A minibinder for a DUF4178 domain-containing protein from Chloroflexota

Target: MVTQADLDTVSGLVVSLVGKRVWNVRLGIGNFVTMEFGQQLTPDRFGQSYGEWYLWLCGCEWRIDQIDQVLIAGEDSRERLKAAVQILEGRTLLAVSLYSPAIDATFEFEGGLFLRLFAVDTVEIESWKLFTPEDKVLVVGPGSKWYYARSDIPRDET

Starting binder: RYFERIQKILVFSSPEKVVEEIAELEKEYPNNKELQKFLKLVKKQLEKQGDSEELKKLIKKLR

A model of the two together, with the target as the first chain:
């Protein structure tokens, strides 16, 4: 069960993104979407470089609306997805709204753009994740589950 | 949770590289339930994407 205290806690984590520009918006395998906020970090020992915040739509359904139009959705063809996800690139995040009981999310970007996430698994598949500069990850889903814990990325042990 | 870094790598990799990494990870960590759950998700996404016969063959080898 997701309480108002749970929503307040998760909201406190995502509110750090408000006012930041999103960058490196990418379509991954299938309909995975990733995007980054904040400063670009130095490359890790595997040569990979990420933003201070890294949002990954990993199991939810998602849709991008602009004002009064539905532009693209996660079940659209890969050709349409490749063309369309870039519309978010460089936009400032203006607000994040979270909804019980699944912690669905709406990310409002400048230009009347809304990225809407909808959870679709109650048992197994996580909906979305946010990696933060504290070397932690917020994980939402399945169902009403969520946690915020250290990421399992190997690090310098100092 | 130590696999969150691996998850990030797999999201950025080509489908062919992802297939190779799944095979290696399943062999290296066969009893890690959280990793196996994640690999199942990635396989599902690869099957949705399978847009070439070569990739479809590689995905079937993961069974």

All structures and binding effects described here are computed, not measured.

Round 1. R5Q alters an arginine in the binder's first helix that forms a salt bridge with target D44 and rests against F46 and I153. When the mutation is modeled, the stability of the complex is essentially unaffected. Glutamine still touches D44 and F46 without the charge pairing, which suggests that this salt bridge contributes little. The starting design remains the running best.

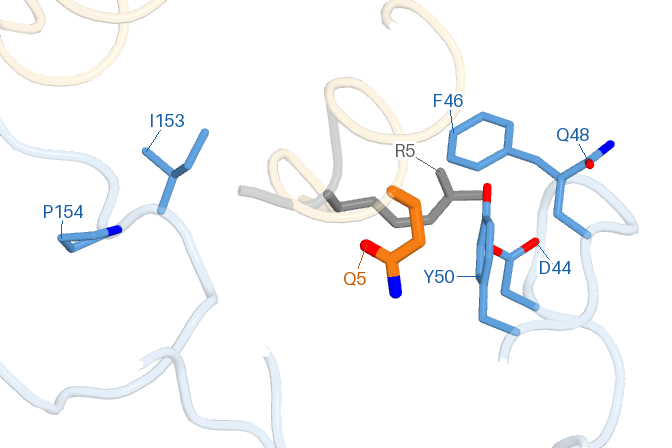
R5Q near target D44, F46 and I153, with the old side chain gray, the new one orange and target residues blue. Only one of the repeated predictions is pictured each time, with dashes for its possible hydrogen bonds; the description keeps to bonds found in a majority of the models.

Round 2. K8M replaces a first-helix lysine lying against the target's aromatic Y50, Y54 and F131. The mutation renders the modeled binder no more or less sticky, and is not kept. Methionine holds both tyrosines but loses F131. A long, flexible chain apparently serves here with or without a positive tip.

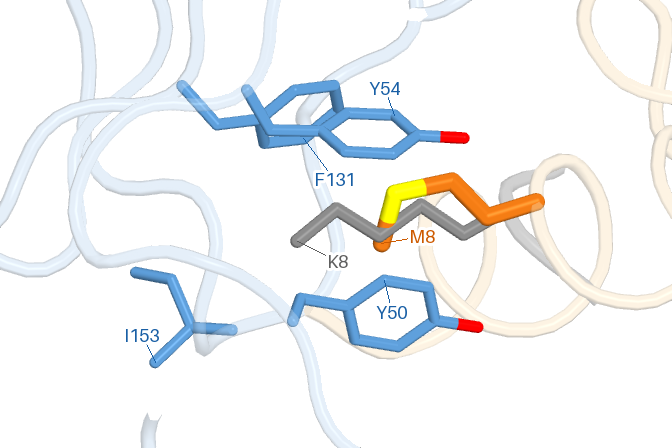
K8M beside target Y50, Y54 and F131.

Round 3. R5E+L46F reverses the charge facing target D44 and enlarges a third-helix leucine that touches target I29. The pair seems binding-neutral in the prediction and is set aside. E5 sits near the like-charged D44, while F46 of the binder keeps the I29 contact. Binder I6 and I9 now reach target F46, perhaps offsetting any repulsion.

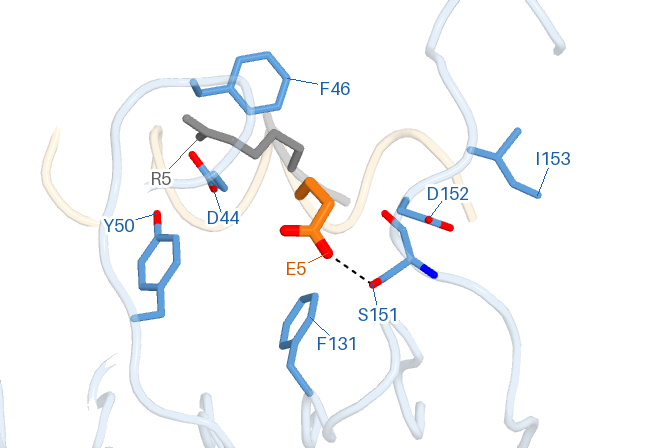
R5E with target D44, F46 and I153.

Round 4. P15N+Q45D changes a second-helix proline resting on target I29 and a third-helix glutamine that fits against I29, G30 and F32 and hydrogen-bonds to N31, including its backbone. Predicted affinity goes down sharply, and the pair is dropped. No reliable pose emerges. Aspartate is shorter and cannot donate hydrogen bonds as glutamine does, but losing the proline could also be responsible.

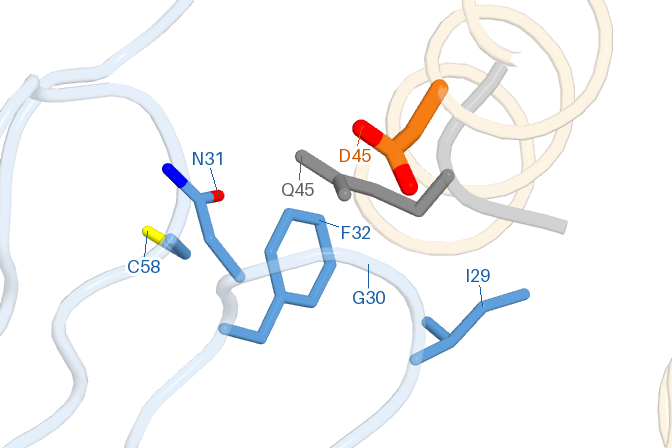
Q45D at target I29, G30, N31 and F32.

Round 5. E4F+V11H alters the first helix, where E4 pairs with target K129 and touches F131, V137 and S151, and V11 contacts F32 and W56. Placed in the running best, the pair leaves predicted binding about where it was and is not adopted. In a shifted pose, F4 lies among target Y50, Y54, W56 and F131. H11 keeps valine's partners and makes a backbone hydrogen bond with I29. Aromatic packing may compensate for the lost salt bridge.

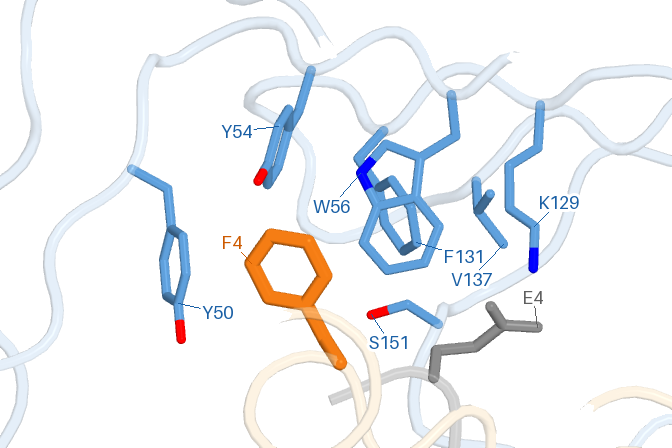
E4F among target Y50, Y54, W56, K129 and F131.

Round 6. E34K reverses the charge of a third-helix glutamate that lies close to the target's own E126. Binding-wise, the variant is predicted to be improved, and it becomes the running best. K34 forms a salt bridge with E126, and the pose adjusts so that binder K8 reaches target W56 while binder F38 leaves it. Turning repulsion into attraction is the likely source of the gain.

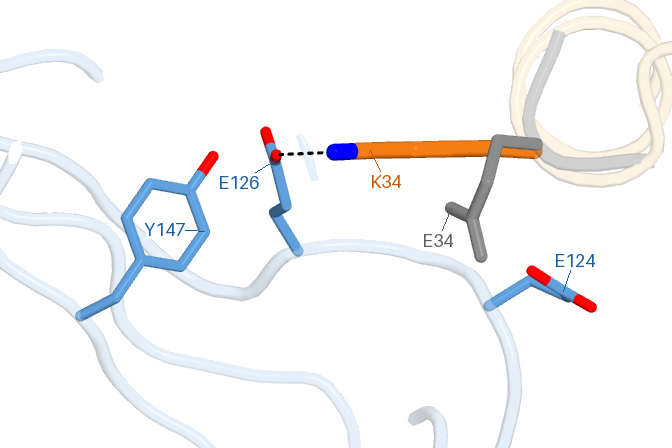
E34K near target E124, E126 and Y147, with the old binder superimposed on the new pose.

Round 7. V18M+K48D changes a second-helix valine touching target I29 and a third-helix lysine salt-bridged to target E75. When the pair is modeled, the complex is strongly destabilized, so the running best stands. The variant has no dependable pose. Aspartate would face E75 with a like charge, though the larger methionine might also crowd I29.

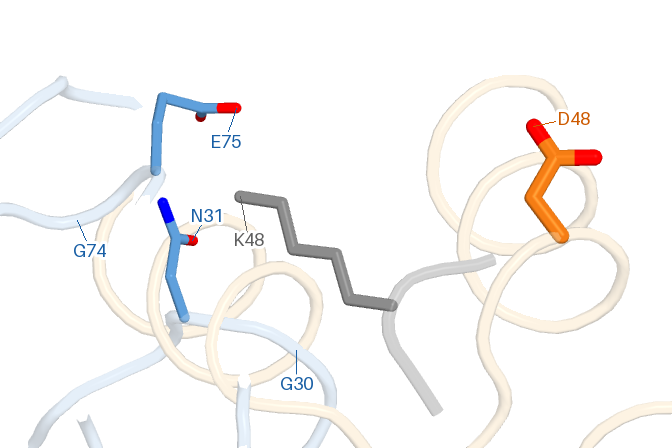
K48D near target G74 and E75, with the variant superimposed on the earlier design's pose.

Round 8. K48E changes only the binder lysine that pairs with target E75. In the model, it renders the binder far less sticky and is discarded. Again the binder cannot be placed with confidence. An acid at 48 is thus enough to cause the predicted loss, probably by replacing attraction with repulsion, and the same could explain round 7.

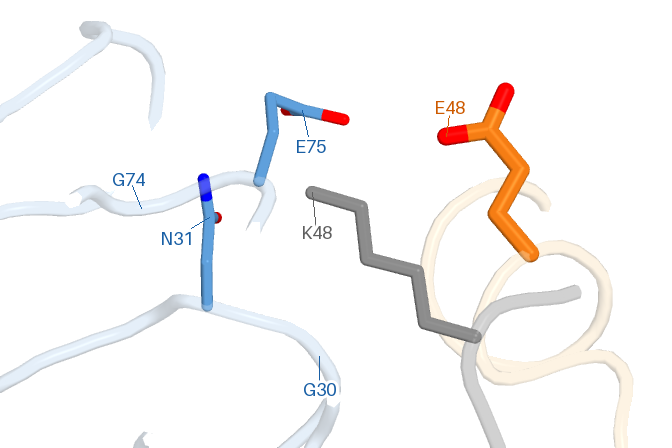
K48E beside target G30, N31 and E75.

Round 9. Q45K replaces the binder glutamine that lies on target G30 and F32 and hydrogen-bonds to both the side chain and backbone of N31. The mutation seems to hurt predicted binding and is not retained. The pose shifts, and lysine bonds to N31 and the backbone of C58 but gives up G30 and the N31 backbone. Glutamine's amide, both donor and acceptor, probably suits this loop better than a charged amine.

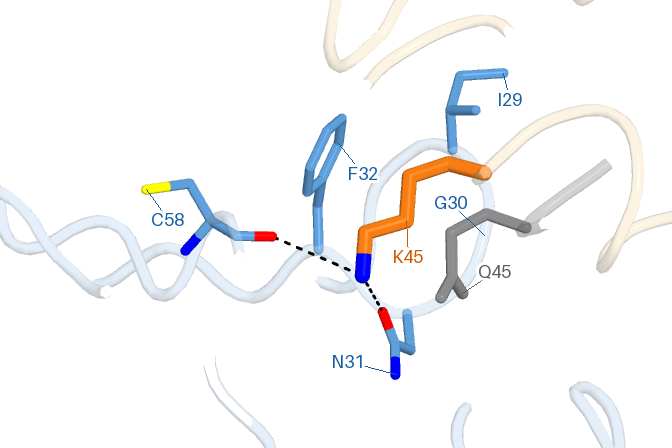
Q45K with target G30, N31, F32 and C58.

Round 10. V11M+F12L alters neighbors in the first helix. V11 touches target F32 and C58 and bonds backbone to backbone with I29, while F12 covers R26, G28 and T34. Predicted affinity goes up, and both mutations join the running best. M11 keeps valine's contacts and adds W56, and L12 retains R26 and T34. Methionine plausibly fills the hydrophobic patch more fully, although neither mutation is tested alone.

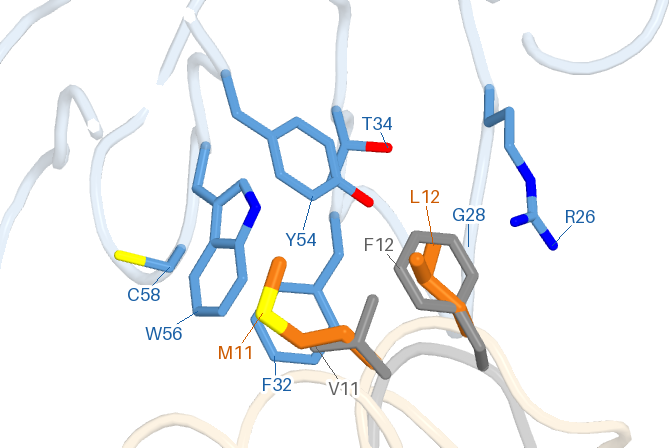
V11M+F12L against target R26, T34, F32, W56 and C58.

Round 11. R5A+L41W shortens a binder arginine that now only grazes target D152 and P154, and enlarges a third-helix leucine seated on F32 and I125. Placed in the running best, the pair shifts predicted binding unfavorably and is left out. A5 makes little contact. W41 keeps I125 but trades F32 for C58 and G59, while binder L12 loses T34 and P15 loses I29. Tryptophan may be too bulky, though alanine's share is unknown.

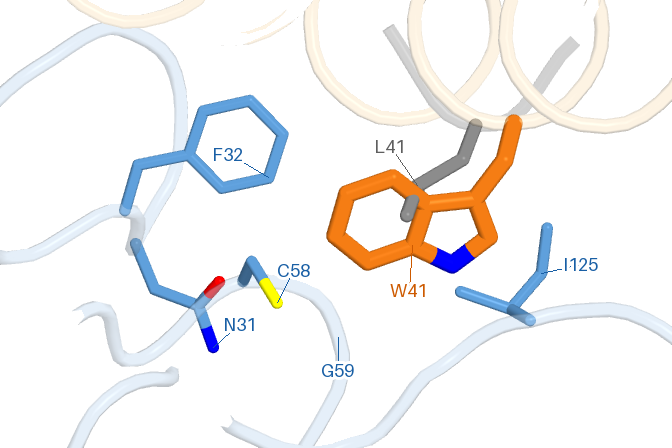
L41W among target F32, C58, G59 and I125.

Round 12. R1S+K37H changes the binder's first residue, which has no lasting target contact, and a third-helix lysine lying against target E124. Binding-wise, the modeled variant is improved, and both mutations are carried forward. H37 stays against E124 and adds a hydrogen bond to it, while S1 merely brushes D152. That bond is a plausible explanation, but the mutations' effects cannot be separated.

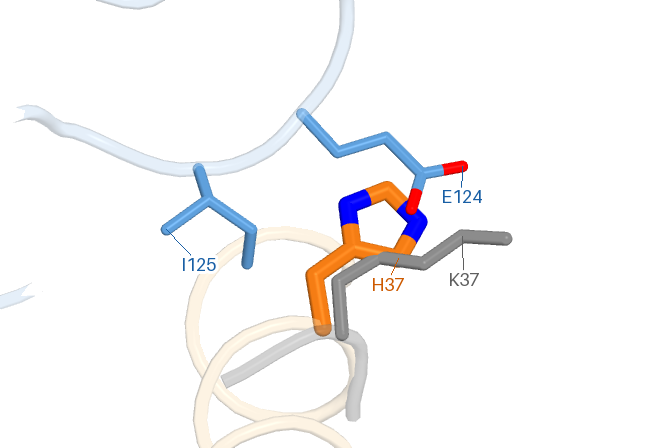
K37H beside target E124 and I125.

Round 13. F3Y+E4Y alters the start of the first helix. F3 hardly reaches the target, whereas E4 pairs with K129, bonds to the backbone of D152 despite their like charges, and contacts W56, F131 and I153. When the pair is modeled, the complex is greatly destabilized, and neither mutation is kept. The pose shifts, Y3 takes up F131 and S151, Y4 touches only D152, and binder Q7 loses W56 and K129. Since an aromatic at 4 is tolerated in round 5, the broader rearrangement may matter more than the missing charge.

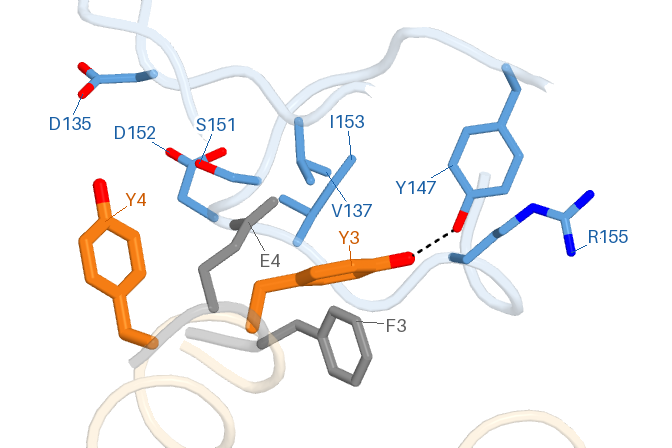
F3Y+E4Y near target S151, D152 and I153, with the old binder superimposed on the new pose.

Round 14. K8E+Q45K changes the binder lysine lying on target Y50, Y54 and W56, together with the glutamine bonded to N31. The pair seems to hurt predicted binding severely and is rejected. E8 hydrogen-bonds to both tyrosines, but K45 loses G30, F32 and the N31 backbone, and binder M11 leaves W56 and C58. The drop exceeds that for Q45K in round 9, so the acid may add to it, though the running best has since changed.

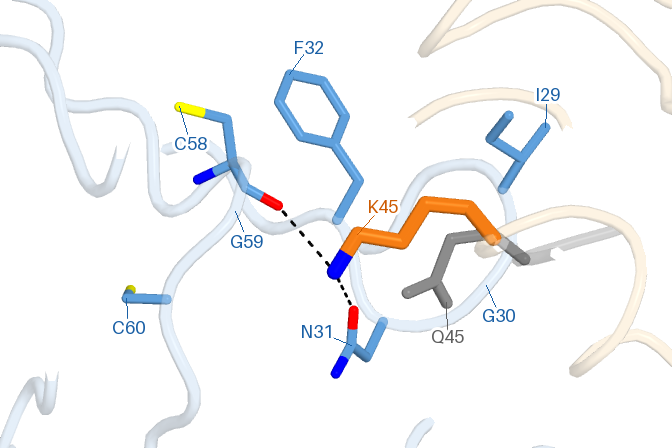
Q45K near target I29, N31, F32 and C58.

Round 15. E4Y+Q45K replaces the binder glutamate paired with target K129 and the glutamine on the G30–N31 loop. Predicted affinity goes down steeply, leaving the running best unchanged. In a shifted pose, Y4 touches only target F46, K45 again misses the N31 backbone, and binder Q7 loses its bond to K129. As in round 13, tyrosine at 4 accompanies a rearranged first helix, but Q45K probably shares the cost.

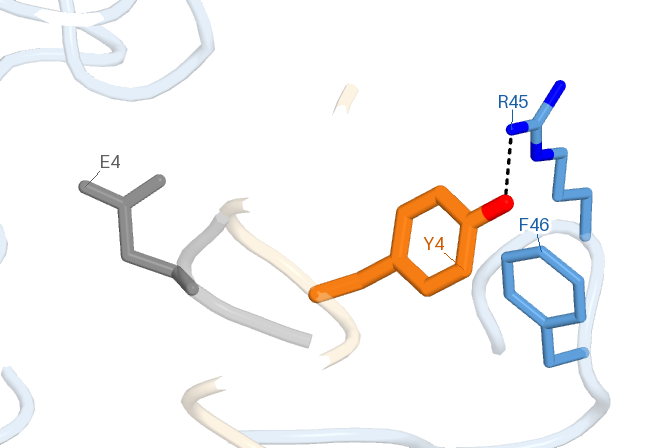
E4Y beside target R45 and F46, with the old binder superimposed on the new pose.

Round 16. L12P+L41I changes the binder leucines that rest on target R26 and T34 and on F32 and I125, respectively. Placed in the running best, the pair shifts predicted binding very unfavorably and is not kept. The binder adopts a different pose, in which P12 only skims I29 and I41 keeps just I125. Proline may distort the first helix, and isoleucine's branching may fit F32 poorly.

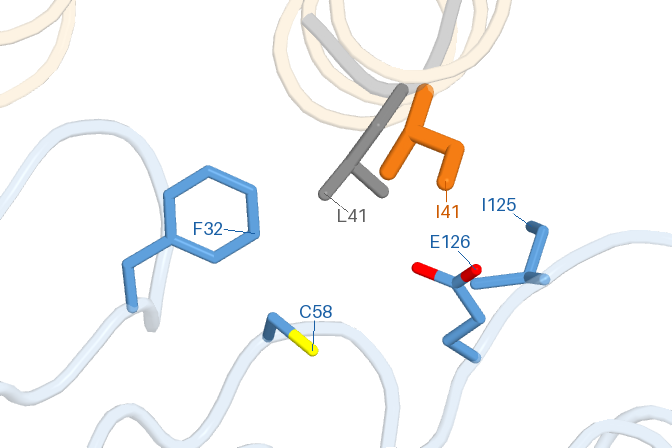
L41I with target F32 and I125, with the old binder superimposed on the new pose.

The overall best is the round 12 design, R1S+V11M+F12L+E34K+K37H. It has a confidently modeled interface and is predicted to bind far better than the start.

Final binder: SYFERIQKILMLSSPEKVVEEIAELEKEYPNNKKLQHFLKLVKKQLEKQGDSEELKKLIKKLR

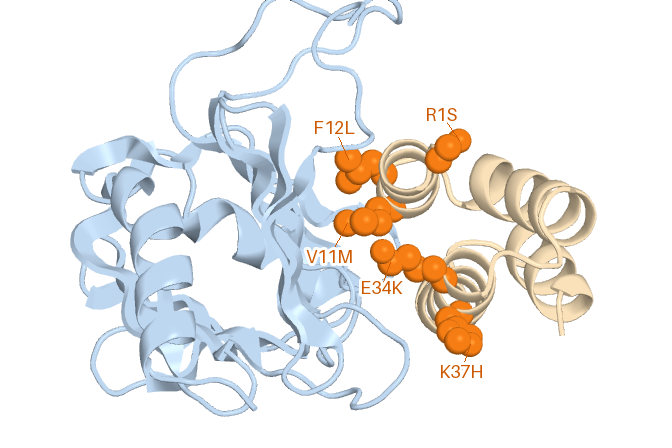
The final complex, with the target pale blue, the binder pale orange and side chains that differ from the start as orange spheres.

The predictions favor a hydrophobic center with well-matched polar edges. Binder M11, F38, L41 and V42 gather on target F32, with methionine also reaching W56 and C58. L12 covers target R26 and T34, and P15, V18 and L46 surround I29. Flexible aliphatic side chains appear to suit 11, 12 and 41. Variants with proline at 12, or tryptophan or isoleucine at 41, fare worse, though always alongside another mutation.

At the edges, the clearest modeled preferences are lysine at binder 34 and 48, facing target E126 and E75, and glutamine at 45 for the N31 loop. Acids at 34 and 48 and lysine at 45 are disfavored. More tentatively, the predictions favor histidine at 37 for target E124, glutamate over tyrosine at 4 beside K129, and a long, non-acidic chain at 8 against Y50 and Y54. Position 5 appears comparatively tolerant, even of a reversed charge.